A phenylalanine offers its flat, greasy ring from a strand of the target, a SpoVG family protein from Clostridia, in a stretch otherwise rich in charged and polar side chains. The binder set against this protein is a 91-residue minibinder with three helices. None of the binders here was made or assayed, so every structure and every effect on binding is a computed prediction.

Target sequence: MTQNTTFKGNKNNNQKRKLPYIKVRIDKLVDVDDCNTKAFANVTVGGAVAIHGIRVMNSRKGLFVAMPASNYVDENGETKFSEIAHPISKEVRDLLNSKVMEAYHQALDEQQSEDESENMSEDESESFTQSM

Starting binder: SRRLEEVLRIAANDLFAYAQDRRYEDDLSEEDYRRLLEAFEALATAAGKLQRFYDENRDRRGFDEAEYRRLLQNARDAFRDFMRVVDRIEQ

Backbone model:
């Protein structure tokens, strides 16, 4: 039995880095007519880092995903804004946006299904009586 | 009446998100984006200076009402200027 076997179960290959696993949970759907925020989302990256405060927002060009931002006062007393977290590559940015939008639409569908199931239970009873 | 600083901070966060979206979507020219961002940061700066004045001076002797009034007017002017930029962009 060798004690000195170098544990090299992993070798660095020259493949591109794989995209991180991104899991999205919609925390809240916002149903306020004059609010540009439509949802708040939490994103977990690589099963290791959770990002709170991601928003699905409305614009004239459609919905977009806003990363959380902070502000600070610089040494000249001026307030500056920057994103707290952001994708650093186009591939990850596109993946993140896609996953957030997919989760948002799924949450909307689940809310509609719950509403339709409740209404369908009433309508189904009445509809069967009427159409039959 | 609503608290001026709280209203400005809420609006500023939304406007920062809007400006970032417009930059990525190319809805705004680079000049218009810069004007919008500069106006928004000027507004956030004025509101922040007013808040810090309050925080540093609420219990001090010699509260300078003239300085308070000046800071408040600066915040109002920055808000008006910001709204002019928004109105022009959205025409």
């Amino acid at each position: 039995m060798t004690q000195n076997t170098t544990f090299k179960g992993n070798k660095n290959n020259n493949q591109k880095r794989k995209l991180p696993y991104i899991k999205v949970r919609i925390d809240k759907l916002v149903d306020v007519d004059d609010c540009n925020t439509k949802a708040f989302a939490n994103v977990t990256v690589g099963g290791a880092v959770a990002i709170h405060g991601i928003r699905v927002m409305n614009s004239r060009k459609g919905l977009f995903v806003a990363m959380p931002a902070s502000n600070y006062v610089d040494e000249n007393g001026e307030t500056k804004f920057s994103e707290i977290a952001h994708p650093i590559s186009k591939e990850v940015r596109d993946l993140l946006n896609s996953k957030v939008m997919e989760a948002y639409h799924q949450a909307l569908d689940e809310q509609q299904s719950e509403d339709e199931s409740e209404n369908m239970s009433e309508d189904e009873s009445e509809s069967f009586t009427q159409s039959m | 009446s609503r608290r001026l600083e709280e209203v400005l901070r809420i609006a500023a966060n939304d406007l920062f998100a809007y400006a970032q979206d417009r930059r990525y979507e190319d809805d705004l020219s680079e000049e218009d984006y810069r004007r919008l961002l500069e106006a928004f940061e000027a507004l956030a700066t004025a509101a922040g200076k007013l808040q810090r004045f309050y925080d540093e001076n609420r219990d001090r002797r010699g509260f300078d009402e003239a300085e308070y009034r000046r800071l408040l007017q600066n915040a109002r002017d920055a808000f008006r200027d910001f709204m002019r930029v928004v109105d022009r962009i959205e025409q």

Each trial makes swaps in the parent sequence, meaning the best binder so far, and is judged against it. Swaps always refer to binder residues. At the outset, the binder cannot be placed on the target with any confidence.

Trial 1. What follows from D14N+A17S, which removes a charge and adds a hydroxyl in helix 1?

Result: The variant is predicted to bind more weakly. Neither it nor the parent sequence has a reliable position on the target, so there are no contacts to explain the difference.

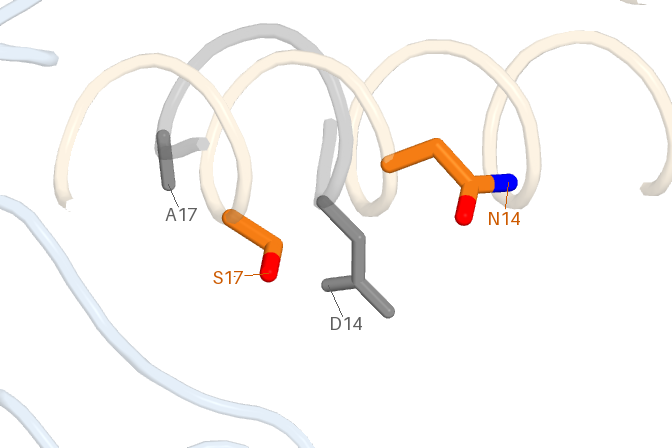
D14N+A17S, with no target residue near enough to draw; in close-ups, old side chains are gray, new ones orange and target residues blue. Dashes in these pictures mark polar contacts in a single prediction; the text counts only contacts that most of the models share.

Trial 2. How does R9Q+E41K fare, neutralizing a charge in helix 1 and reversing one in helix 2?

Result: It is inferior by the score. The net charge falls at one position and rises at the other, but the placement stays uncertain and neither swap can be tied to an interaction.

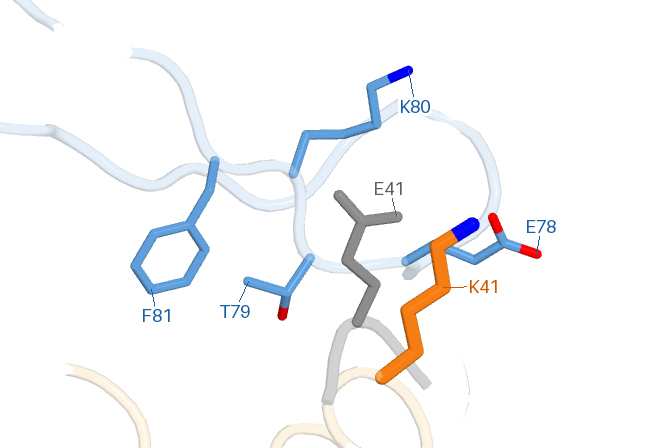
E41K beside target E78, T79, K80 and F81.

Trial 3. What about N13H+E90Q, with an imidazole in helix 1 and an amide near the end of helix 3?

Result: The pair is predicted to be deleterious. The binder still has no settled site, leaving the cause unknown.

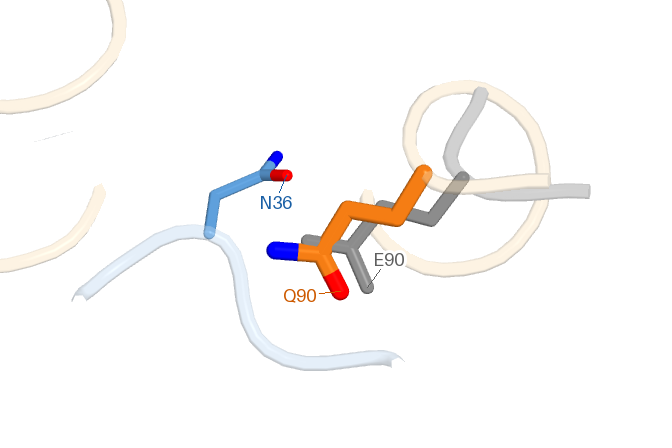
E90Q near target N36.

Trial 4. What happens when D14W+E41Q replaces acids in helices 1 and 2 with a large ring and an amide?

Result: These swaps are predicted to diminish binding. Tryptophan offers a broad surface for burial, yet no dependable docking emerges to show it being used.

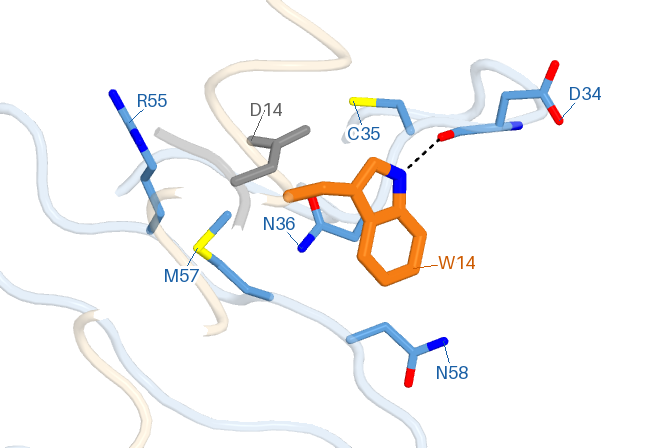
D14W among target D34, N36, R55 and M57.

Trial 5. How does the binder respond to D21I+T45L, which puts branched hydrocarbon side chains in helices 1 and 2?

Result: Weaker binding is predicted. The binder's position remains unresolved, so added hydrophobicity, at least in this form, is not enough to anchor it.

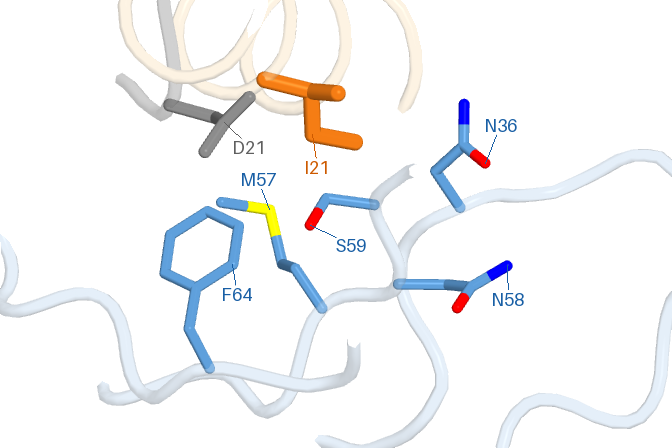
D21I near target M57, S59 and F64.

Trial 6. What does D27Q+E41K do, pairing the charge reversal in helix 2 with a swap in the loop after helix 1?

Result: This too is inferior by the score, again without a trustworthy complex to inspect. Both trials containing E41K have lost ground, though it has never been tested alone.

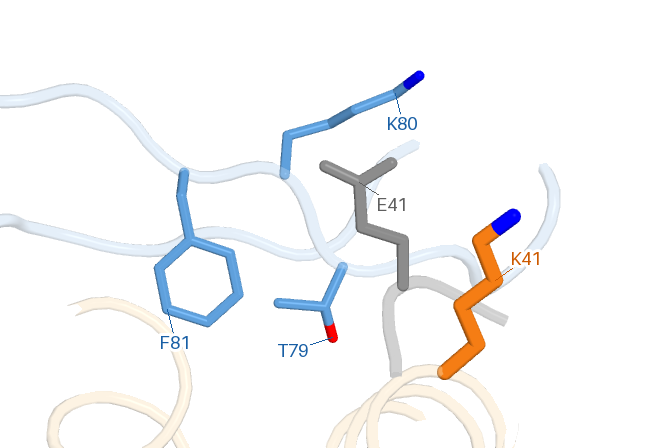
E41K alongside target T79, K80 and F81.

Trial 7. What comes of D21Y+Y24D, in which an aspartate and a tyrosine trade places late in helix 1?

Result: The variant is predicted to bind far more tightly and becomes the parent sequence. The binder now takes up a definite position. Its Y21 rests against target F64, on a strand, while the backbone of its D24 hydrogen-bonds to target R93, on a helix.

Two aromatic rings can bury each other's surface, which plausibly supplies an anchor, and an acid should be comfortable near arginine. Isoleucine at 21 gave no such docking in trial 5, but its companion swap differed, so the credit here belongs to the pair.

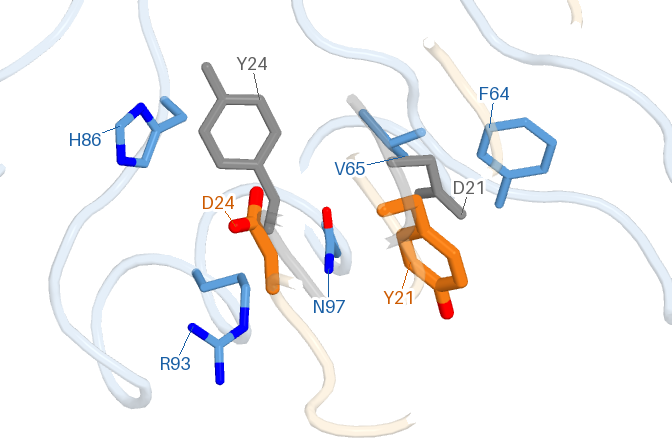
D21Y+Y24D with target F64, H86, R93 and N97.

Trial 8. What is the effect of F16R+D59G, a long cation in helix 1 and a glycine in the loop after helix 2?

Result: The pair is predicted to diminish binding sharply. Binder F16 had leaned on target F81, binder D59 had no lasting partner, and the variant can no longer be placed reliably. The lost ring contact is a tempting explanation, but glycine could also loosen the binder's loop, and this trial cannot separate the two.

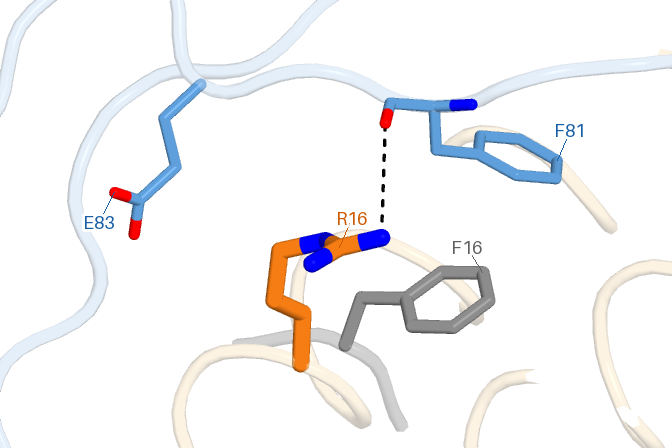
F16R next to target F81 and E83.

Trial 9. How does D14N+F16M compare, with two fairly conservative swaps in helix 1?

Result: The modelled interface deteriorates. Binder D14 had formed a salt bridge with target R55, hydrogen-bonded to target N36 and touched target M57. The variant docks differently, with N14 bonding to the target backbone at G53 and A69 and lying against target M67 and P68. Binder M16 still reaches target F81, as F16 did. An amide cannot make a salt bridge, so the missing charge may have helped unseat the helix.

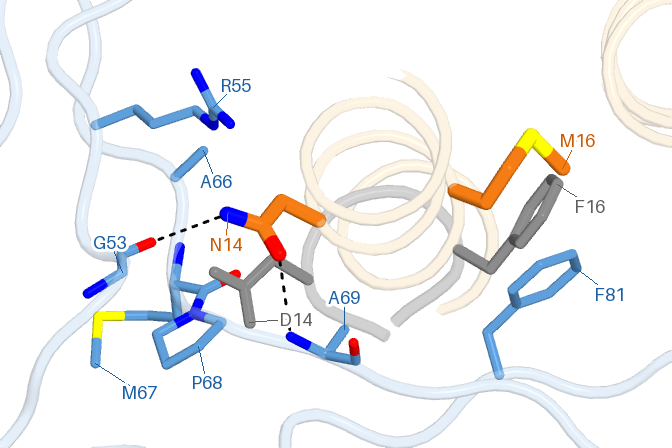
D14N+F16M amid target G53, R55, M67, P68, A69 and F81.

Trial 10. What happens with Y18L+D26Y, which takes a tyrosine from helix 1 and puts one in the following loop?

Result: Much weaker binding is predicted. Binder Y18 had lain against target S59 and F64, whereas binder D26 had no persistent contact. Afterward the docking is uncertain. Leucine may suit that partly polar spot poorly, or the loop may not accept a bulky ring in place of its acid.

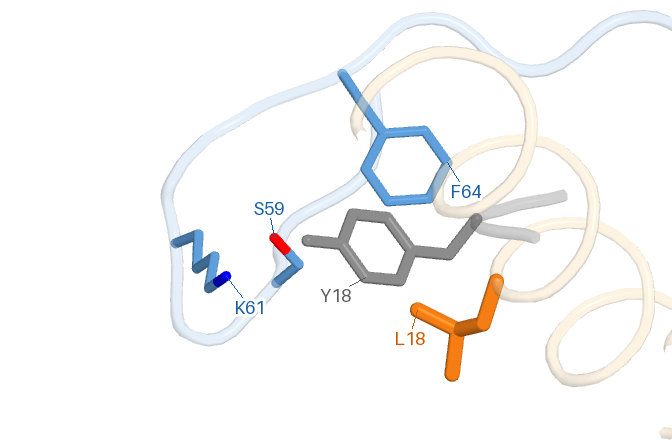
Y18L facing target S59, K61 and F64.

Trial 11. How does F16R+F40Y fare, joining arginine in helix 1 to an extra hydroxyl in helix 2?

Result: It is predicted to boost binding, and both swaps enter the parent sequence. Binder Y40 keeps the contact that F40 had with target F81 and adds a hydrogen bond to target N71. Binder R16 also stays against target F81, despite bringing its charge close to target R55.

Arginine's long chain and flat tip can lie along an aromatic ring, and the new hydrogen bond is a plausible source of the gain. Position 16 evidently need not be aromatic, which turns suspicion in trial 8 toward D59G, unless Y40 is compensating here.

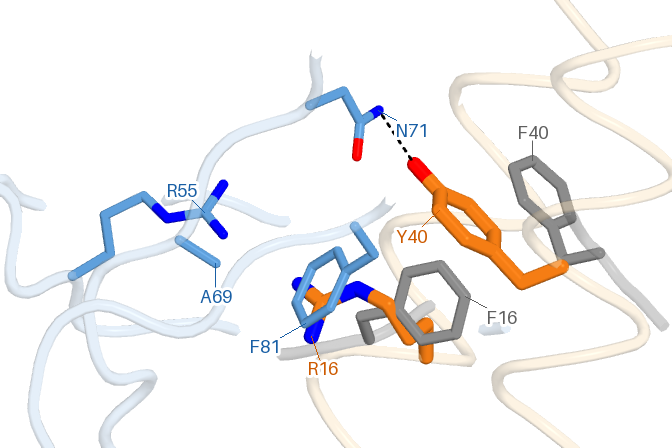
F16R+F40Y with target R55, A69, N71 and F81.

Trial 12. What follows from A11I+L37H, a larger side chain in helix 1 and a more polar one in helix 2?

Result: The swaps are predicted to be strongly deleterious. Binder L37 had nestled against target F81, binder A11 made no regular contact, and the variant loses its defined position. Histidine may be too polar to replace leucine beside that ring, although isoleucine could instead be crowding the binder's own helices.

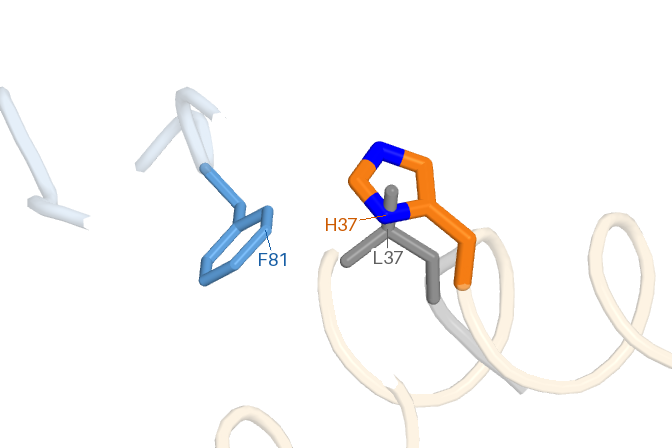
L37H beside target F81.

Trial 13. What does Y18E+A44M do, with an acid for a ring in helix 1 and a longer side chain in helix 2?

Result: The modelled interface improves, and this variant takes over as the parent sequence. The partners are unchanged: binder E18 meets target S59 and F64 as tyrosine did, and binder M44 meets target T79 as alanine did. The contacts therefore do not explain the gain. Methionine might cover more surface, and glutamate might suit the neighborhood of target K61, though no salt bridge appears between them.

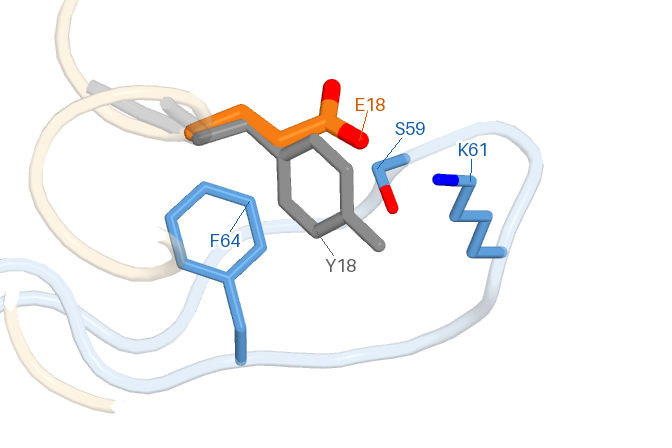
Y18E near target S59, K61 and F64.

Trial 14. How does the binder take R22M+E25P, which removes two charges at the end of helix 1?

Result: It is predicted to bind far more weakly. Binder E25 had made a salt bridge with target R93 and a hydrogen bond to target N97, albeit near the like charge of target D94. P25 holds on to none of these. Binder R22 had sat close to positive target K61, while M22 instead bonds through its backbone to target R93.

The binder also moves, parting its D14, E18 and Q20 from target M57, S59 and E83, respectively. Losing the glutamate's grip, perhaps with distortion from proline, seems to outweigh any relief of repulsion.

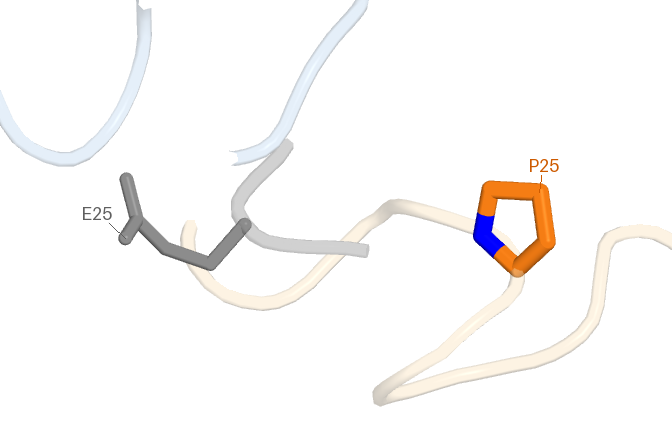
E25P, with no target residue within drawing range.

Trial 15. What is the effect of M44P+E90Q, a proline within helix 2 and an amide in helix 3?

Result: The pair is predicted to be roughly neutral, and the parent sequence is retained. Binder P44 still touches target T79, but Q90 gives up the salt bridge from binder E90 to target K61. Binder Y40 loses target N71 and F81, and binder Y33 loses its hydrogen bond to target E83.

Meanwhile, binder R9 gains a hydrogen bond to target N71 and settles against target T79 and F81. This exchange may explain why a residue that usually strains helices costs so little.

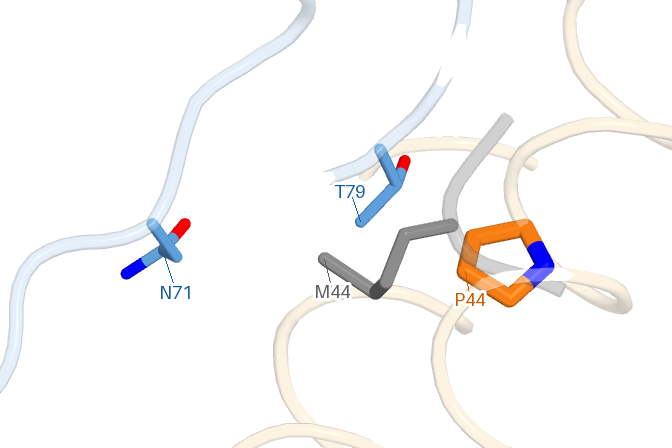
M44P by target N71 and T79.

Trial 16. What comes of E18D+Q20R, which shortens an acid and adds a cation in helix 1?

Result: The variant is far inferior by the score. Binder E18 had contacted target S59 and F64, and binder Q20 had rested on target E83, but no reliable docking survives. Aspartate has less reach than glutamate and favors helices less. Arginine might be expected to pair with target E83, yet it may be too large here. Either swap could be responsible.

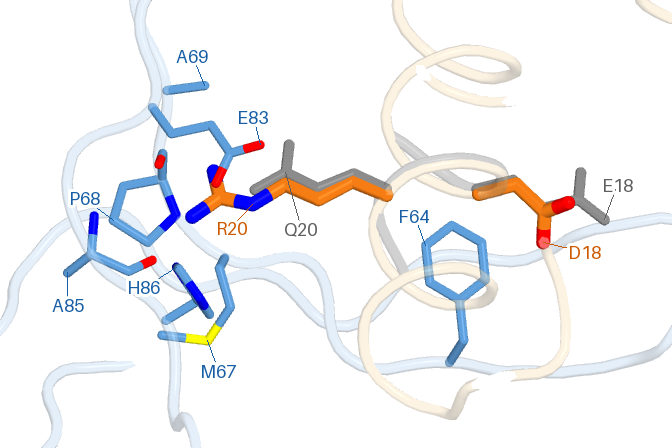
E18D+Q20R with target F64, M67, E83 and H86.

Trial 17. What happens when E25K+D26Y replaces neighboring acids where helix 1 runs into the loop?

Result: A large drop in binding is predicted. In the parent sequence, both acids form salt bridges with target R93, and binder E25 also bonds to target N97. The variant has no secure placement. Lysine could complement target D94 but would repel target R93, and tyrosine cannot restore the ion pair. With trials 10 and 14, this suggests that the acids matter, though neither was swapped alone.

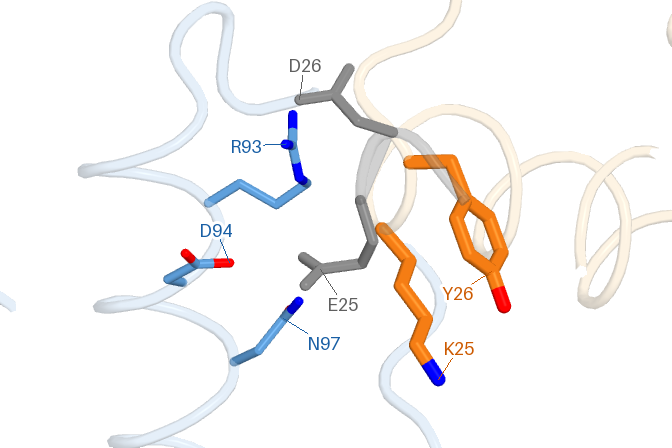
E25K+D26Y opposite target R93, D94 and N97.

The best design overall comes from trial 13 and carries F16R+Y18E+D21Y+Y24D+F40Y+A44M. It is predicted to bind far more tightly than the starting binder, with a confidently modelled interface.

Final binder: SRRLEEVLRIAANDLRAEAQYRRDEDDLSEEDYRRLLEAYEALMTAAGKLQRFYDENRDRRGFDEAEYRRLLQNARDAFRDFMRVVDRIEQ

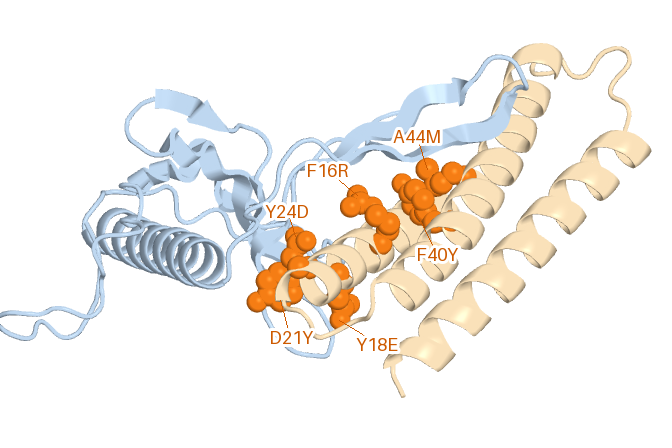
The whole final complex, with the target pale blue, the binder pale orange and side chains that differ from the start as orange spheres.

Since every swap came with a companion, advice on single positions is inference. The predictions favor covering two target phenylalanines. Target F64 takes an aromatic ring at binder position 21, supported by A17 and a side chain with reach, such as glutamate, at 18. Target F81 takes leucine at 37, the long chains of R16 and E41, and a tyrosine at 40 that can also bond to target N71.

Around these rings, the predictions favor matched polar groups: acids at binder 25 and 26 for target R93, aspartate at 14 for target N36, and binder R23 and Y33 for target E83. Binder 44 and the salt bridge from binder 90 appear more forgiving. The changes to avoid, each disfavored as part of a pair, are removing the acids at 14, 25 or 26, placing histidine at 37, leucine or aspartate at 18, or arginine at 20, and putting glycine at loop position 59.